Mutating a minibinder against a copper-binding protein

A methionine juts from a strand of our target, a copper-binding protein from Alphaproteobacteria. With two more methionines nearby, it makes a greasy patch among charged side chains. Facing it is a 66-residue minibinder with two helices.

Target sequence: MTEPKRKSRMMRKFMMAAAISAFSTVALAQTAPVDGQITKIDQAQGKITLKHGPIKNLDMDGMTMVFAVAEPAMLKAVKVGDKVKFEADRVNGRLTVTMIAKAN

Starting binder: SQKELERAIMIVVIKVAETKKRIRRLRRRLAAGIDPVRTMRQIRRLERRVRRLYRILLKLQKEEDD

Each candidate mutates the reference, the best design so far, beginning with this starting binder. All structures are modelled, and each mutation's effect is inferred from the predicted interface rather than measured.

1. What does L58R do to the binder's second helix, where Leu58 rests against the target's Met63? It is predicted to boost binding greatly, and this candidate becomes the reference. Arg58 only grazes Met63, and binder Leu57 leaves target Met65, but binder Asp65 gains a hydrogen bond to the target's Thr49 and contact with its Val66. The benefit may come from the end of the helix settling differently.

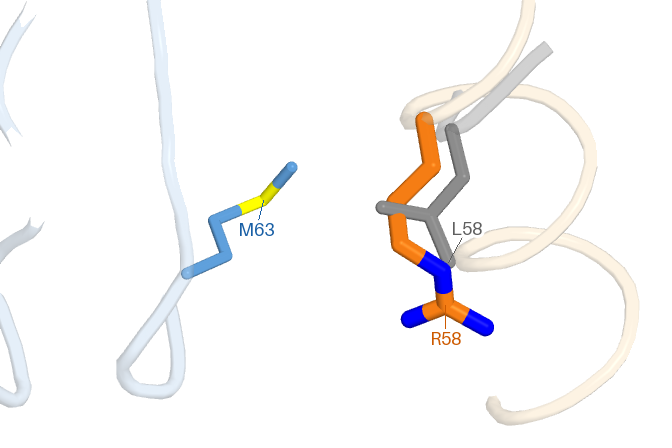
L58R beside target Met63, with the old side chain in gray, the new one in orange and the target in blue. In every panel, a dashed line is a polar contact in that particular model; the text follows the consensus of the predictions, so the two can differ.

2. How does K20R+Y54F fare? Binder Lys20 hydrogen-bonds to the backbone of target Asp59 and forms a salt bridge with Asp61, while binder Tyr54 bonds to that Asp61's backbone and touches Met63. The pair is computed to be highly unfavorable, and no reliable pose emerges. Both swaps look conservative, but phenylalanine lacks the hydroxyl and arginine presents its charge differently, so either could upset the hold on this loop.

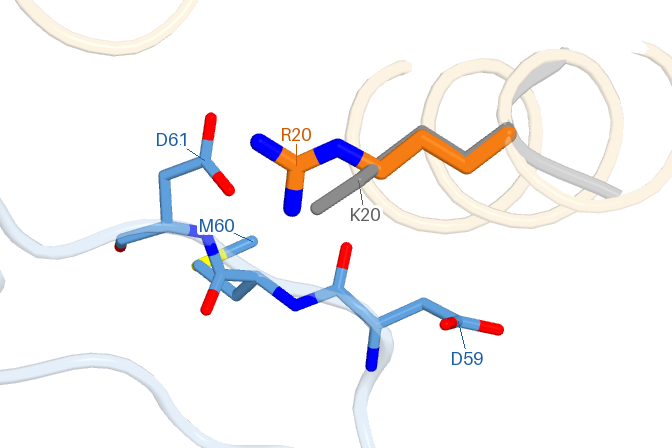
K20R, laid onto the reference's pose, near target Asp59, Met60 and Asp61.

3. What about Q61L, at a second-helix glutamine that lies against target Met65 and hydrogen-bonds to the backbone of Val66? This mutation is predicted to diminish binding sharply, leaving the binder's placement uncertain. Leucine suits a greasy neighbor, but its side chain cannot satisfy a polar backbone group, which probably matters more here.

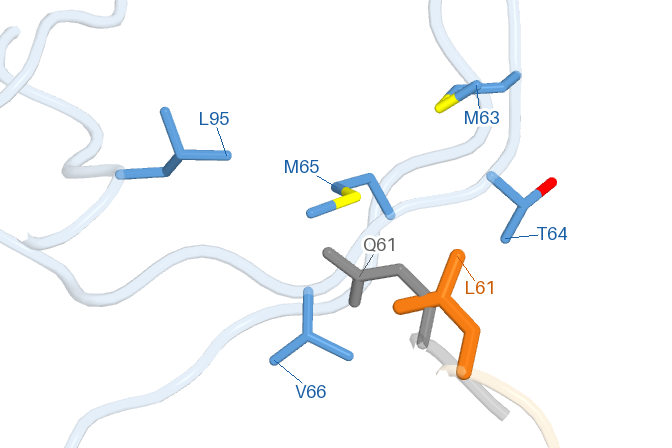
Q61L with target Met63, Thr64, Met65, Val66 and Leu95.

4. What follows from Q2M+E64F? Binder Gln2 brushes target Lys47, while binder Glu64 forms a salt bridge with that lysine and touches target Val66. The combination is computed to be unfavorable. Met2 finds no lasting partner, and Phe64 keeps only the Val66 contact, although binder Leu57 regains target Met65. The aromatic ring may fit poorly, but the two mutations cannot be judged separately.

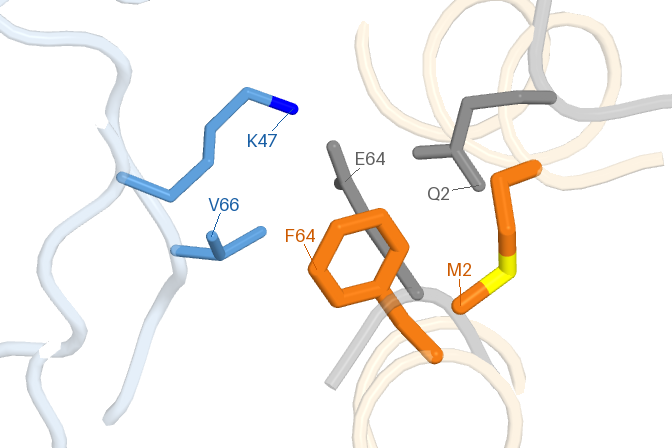
Q2M+E64F with target Lys47 and Val66.

5. How does the first helix respond to V13W, given that Val13 nestles against the target's Met60 and Leu95? The swap is predicted to diminish binding severely. There is no dependable pose to inspect, but a space that suits valine is plausibly too tight for tryptophan's double ring.

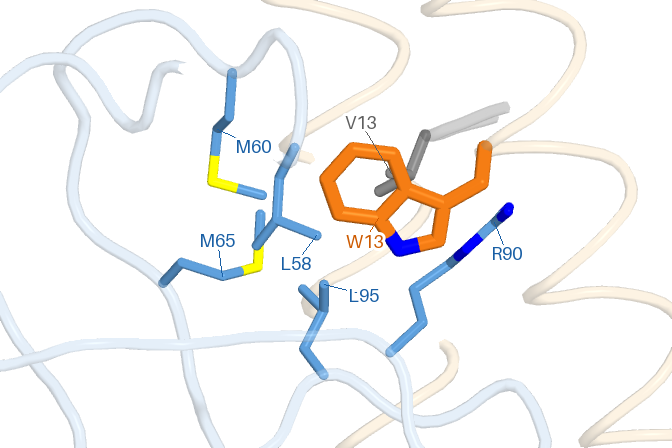
V13W among target Leu58, Met60, Met65, Arg90 and Leu95.

6. What happens with E6Y+Q61N? Binder Glu6 makes salt bridges with target Lys47 and Arg94, and binder Gln61 meets target Met65 and the Val66 backbone. Predicted binding is about the same, so the reference stays. Tyr6 leans on Arg94, while Asn61 touches Met65 and hydrogen-bonds to the backbone of target Thr64 and Val66. Binder Leu57 also reaches Met65. Keeping an amide seems to preserve glutamine's role, though a gain at one position could mask a loss at the other.

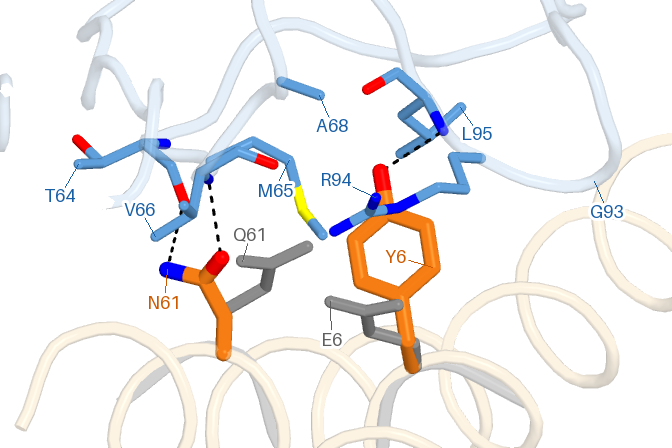
E6Y+Q61N with target residues including Thr64, Met65, Val66 and Arg94.

7. Where does V13M+D65A lead? Binder Val13 sits against target Met60 and Leu95, and binder Asp65 pairs with target Lys40, hydrogen-bonds to Thr49 and touches Val66. Together the mutations are computed to be strongly unfavorable, with no trustworthy placement of the binder. Methionine may crowd the valine's space, alanine gives up the polar side chain, and either could be responsible.

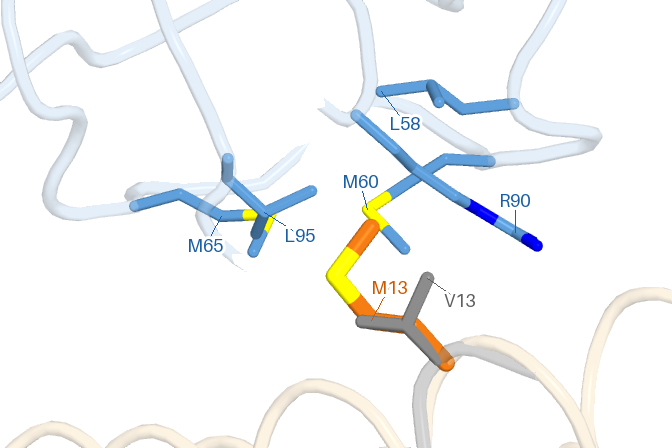
V13M, overlaid on the reference's pose, among target residues including Met60 and Leu95.

8. What does E64L do alone, replacing the glutamate that pairs with target Lys47 and touches Val66? It is computed to be roughly neutral and is not carried forward. Leu64 still covers Val66, and binder Gln2 picks up hydrogen bonds to target Gln45 and Lys47. The salt bridge appears dispensable in this setting, perhaps because those bonds compensate.

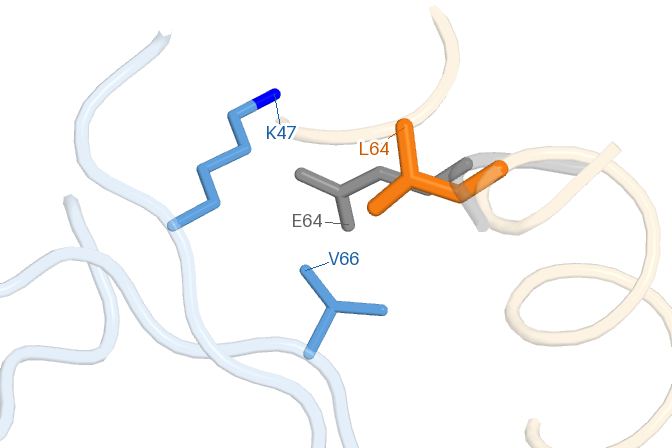
E64L beside target Lys47 and Val66.

9. And K20L+D65H? Binder Lys20 engages the target's acidic loop at Asp59 and Asp61, while binder Asp65 meets target Lys40, Thr49 and Val66. This pair is predicted to diminish binding greatly, and the model settles on no clear arrangement. Each mutation removes a charge that complements the target, a likely cost that cannot be assigned to either one.

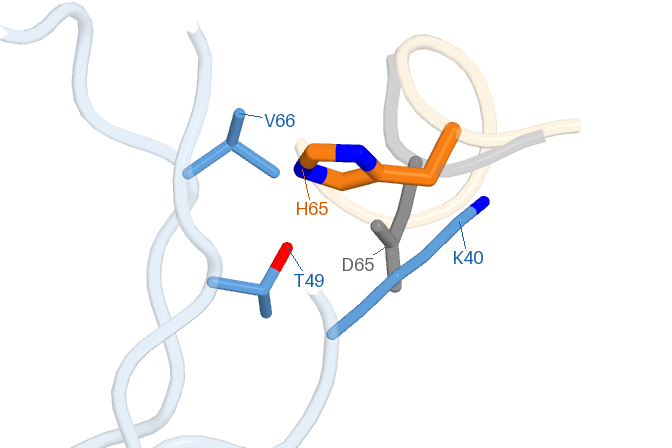
D65H, placed on the reference's pose, near target Lys40, Thr49 and Val66.

10. What comes of V16I+D66N? Binder Val16 only skims target Asp59, and Asp66, the binder's last residue, has no stable partner. The change is computed to be favorable, and both mutations join the reference. Ile16 still skims Asp59 and Asn66 remains free, so the contacts do not explain the gain.

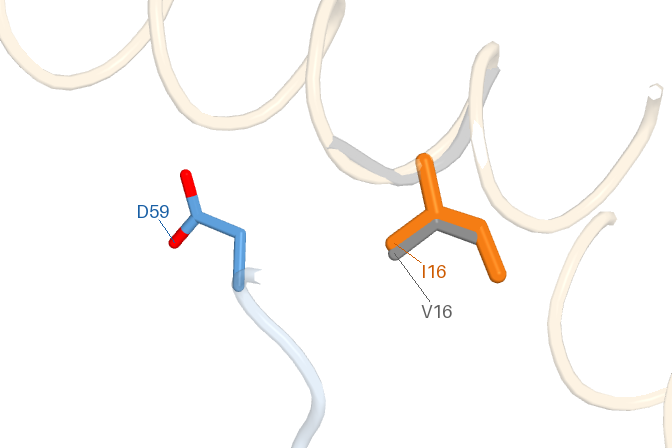
V16I next to target Asp59.

11. How does R58F+D65Y compare? Binder Arg58 lightly contacts target Met63, and binder Asp65 hydrogen-bonds to target Thr49 and, through its backbone, Lys40, while touching Val66. The pair is computed to be very unfavorable. Phe58 makes no sustained contact, and Tyr65 lies against Lys40 and Thr49 without those bonds, though binder Leu57 recovers target Met65. The lost bonds may be to blame, as may the removal of the arginine that helped earlier.

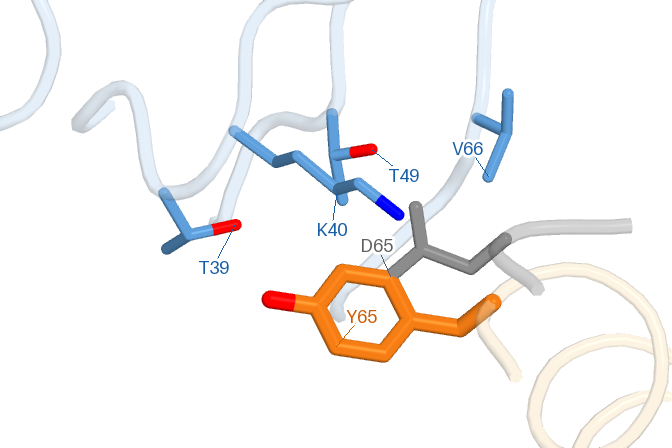
D65Y with target Thr39, Lys40, Thr49 and Val66.

12. What is the effect of Q2N+Q61F, where binder Gln2 grazes target Lys47 and binder Gln61 holds target Met65 and the Val66 backbone? It is predicted to diminish binding. Asn2 stays peripheral, while Phe61 spreads over target Thr49, Thr64, Met65 and Val66 without the hydrogen bond. Binder Leu57 gains Met65 and binder Asp65 a salt bridge to target Lys40, but the binder's Val13, Tyr54 and Leu57 all lose target Met60. The ring may be levering the binder off that methionine.

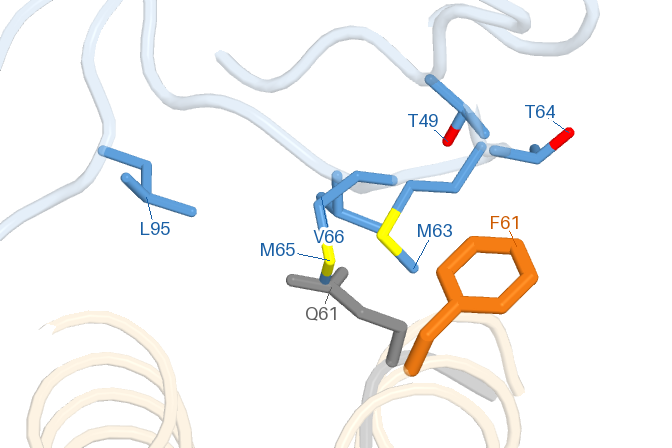
Q61F among target residues including Thr49, Thr64, Met65 and Val66.

13. What does I14D+L57N bring? Binder Ile14 rests on target Arg90, and binder Leu57 on target Met60 and Met63. The pair is predicted to boost binding and becomes the reference. Asp14 forms a salt bridge with Arg90, while Asn57 keeps only Met63. Giving the arginine an opposite charge is the likeliest explanation, although neither mutation is tested alone.

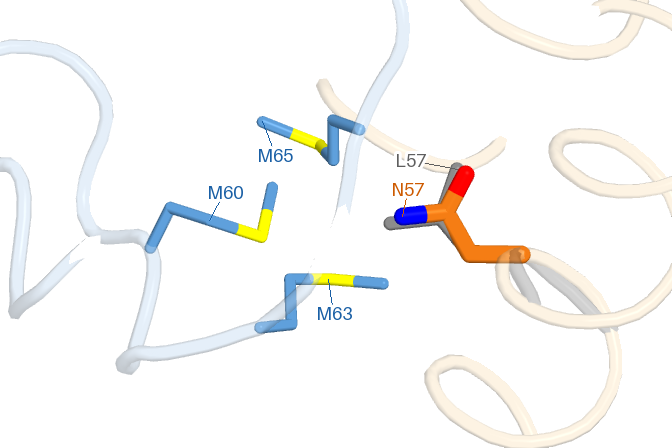
L57N beside target Met60, Met63 and Met65.

14. What about R24D, at a first-helix arginine that pairs with target Asp59? The charge reversal is computed to be unfavorable. Asp24 has no consistent contact with the target, although binder Ile16 now reaches target Met60. The penalty probably comes from losing the salt bridge and bringing a negative charge toward an acidic loop.

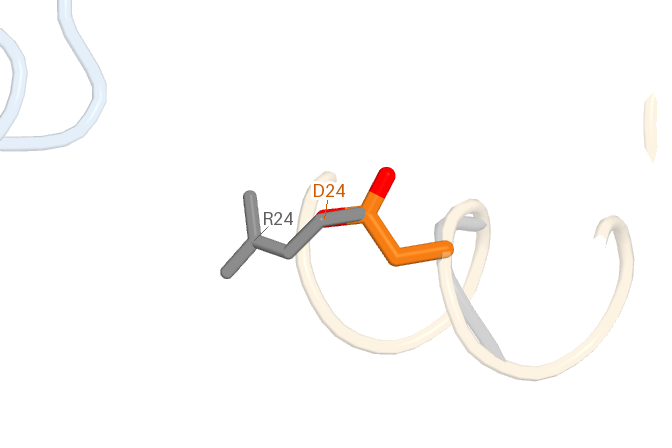
R24D, with the old binder laid onto the new pose and no target residue near enough to draw.

15. How does A17T+E64L turn out? Binder Ala17 lies against target Asp59, and binder Glu64 meets target Lys47 and Val66. These mutations are predicted to diminish binding. Thr17 trades Asp59 for a hydrogen bond to target Arg90, and Leu64 keeps only Val66. Binder Gln2 also bonds to Lys47, and binder Ile16 touches target Met60. Since E64L alone is about neutral, suspicion falls on the larger, branched threonine, though that comparison uses an earlier reference.

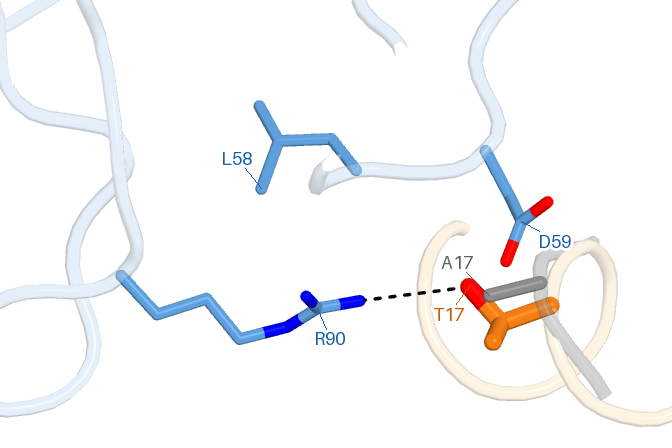
A17T with target Leu58, Asp59 and Arg90.

16. What happens under Q61I+D65Y? Binder Gln61 hydrogen-bonds to the target's Val66 backbone, and binder Asp65 to its Thr49 and Lys40. The combination is computed to be deeply unfavorable and yields no convincing pose. Both mutations put more hydrophobic side chains where polar ones meet the target's strands, so lost hydrogen bonds are a reasonable guess.

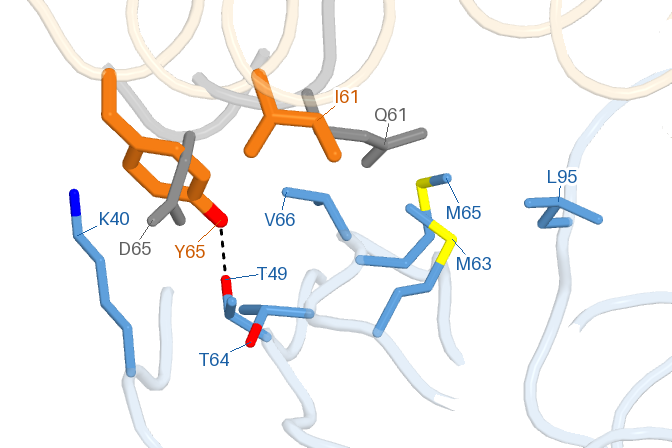
Q61I+D65Y with target residues including Lys40, Thr49, Met65 and Val66.

17. What does E6K+E64W do, with binder Glu6 paired to target Arg94 and binder Glu64 to target Lys47 beside Val66? It is predicted to diminish binding steeply, and the binder's position is unresolved. Lys6 could repel Arg94, and Trp64 may be too bulky, but their shares of the loss are unknown.

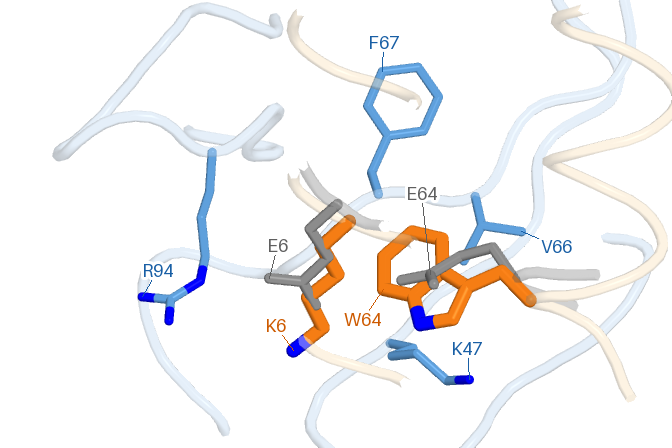
E6K+E64W near target Lys47, Val66, Phe67 and Arg94.

The best design overall is candidate 13, which carries I14D+V16I+L57N+L58R+D66N and is predicted to bind far better than the starting binder.

Final binder: SQKELERAIMIVVDKIAETKKRIRRLRRRLAAGIDPVRTMRQIRRLERRVRRLYRINRKLQKEEDN

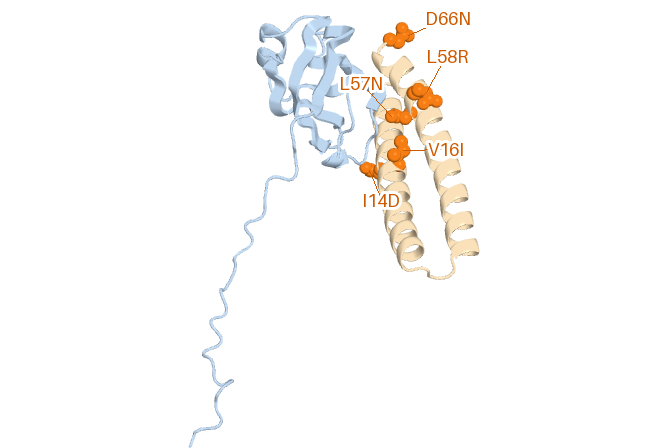
The final complex, with the target in pale blue, the binder in pale orange and side chains that differ from the start as orange spheres.

The predictions favor a snug hydrophobic center with matched charges around it. On the binder's first helix, Met10 lies across the target's Arg90, Gly93, Arg94 and Leu95, although no candidate varies it. Compact residues seem preferable at binder position 13, against target Met60 and Leu95, and at position 17, against target Asp59. The binder's acidic Glu6 and Asp14 face target Arg94 and Arg90, while its basic Lys20 and Arg24 face the loop bearing Asp59 and Asp61.

On the second helix, the predictions favor hydrogen bonding: binder Tyr54 to the backbone of target Asp61, an amide at binder position 61 to the backbone of target Val66, and binder Asp65 to target Thr49 and Lys40. Arginine is strongly preferred to leucine at binder position 58 despite little direct contact, and position 64 can take leucine in at least one setting.

The clearest things to avoid in the binder are tryptophan at 13, an acid at 24 and a hydrophobic residue at 61. Replacing Lys20 or Asp65, or putting an aromatic ring at 64 or a positive charge at 6, also looks unfavorable, though that evidence comes only from paired mutations.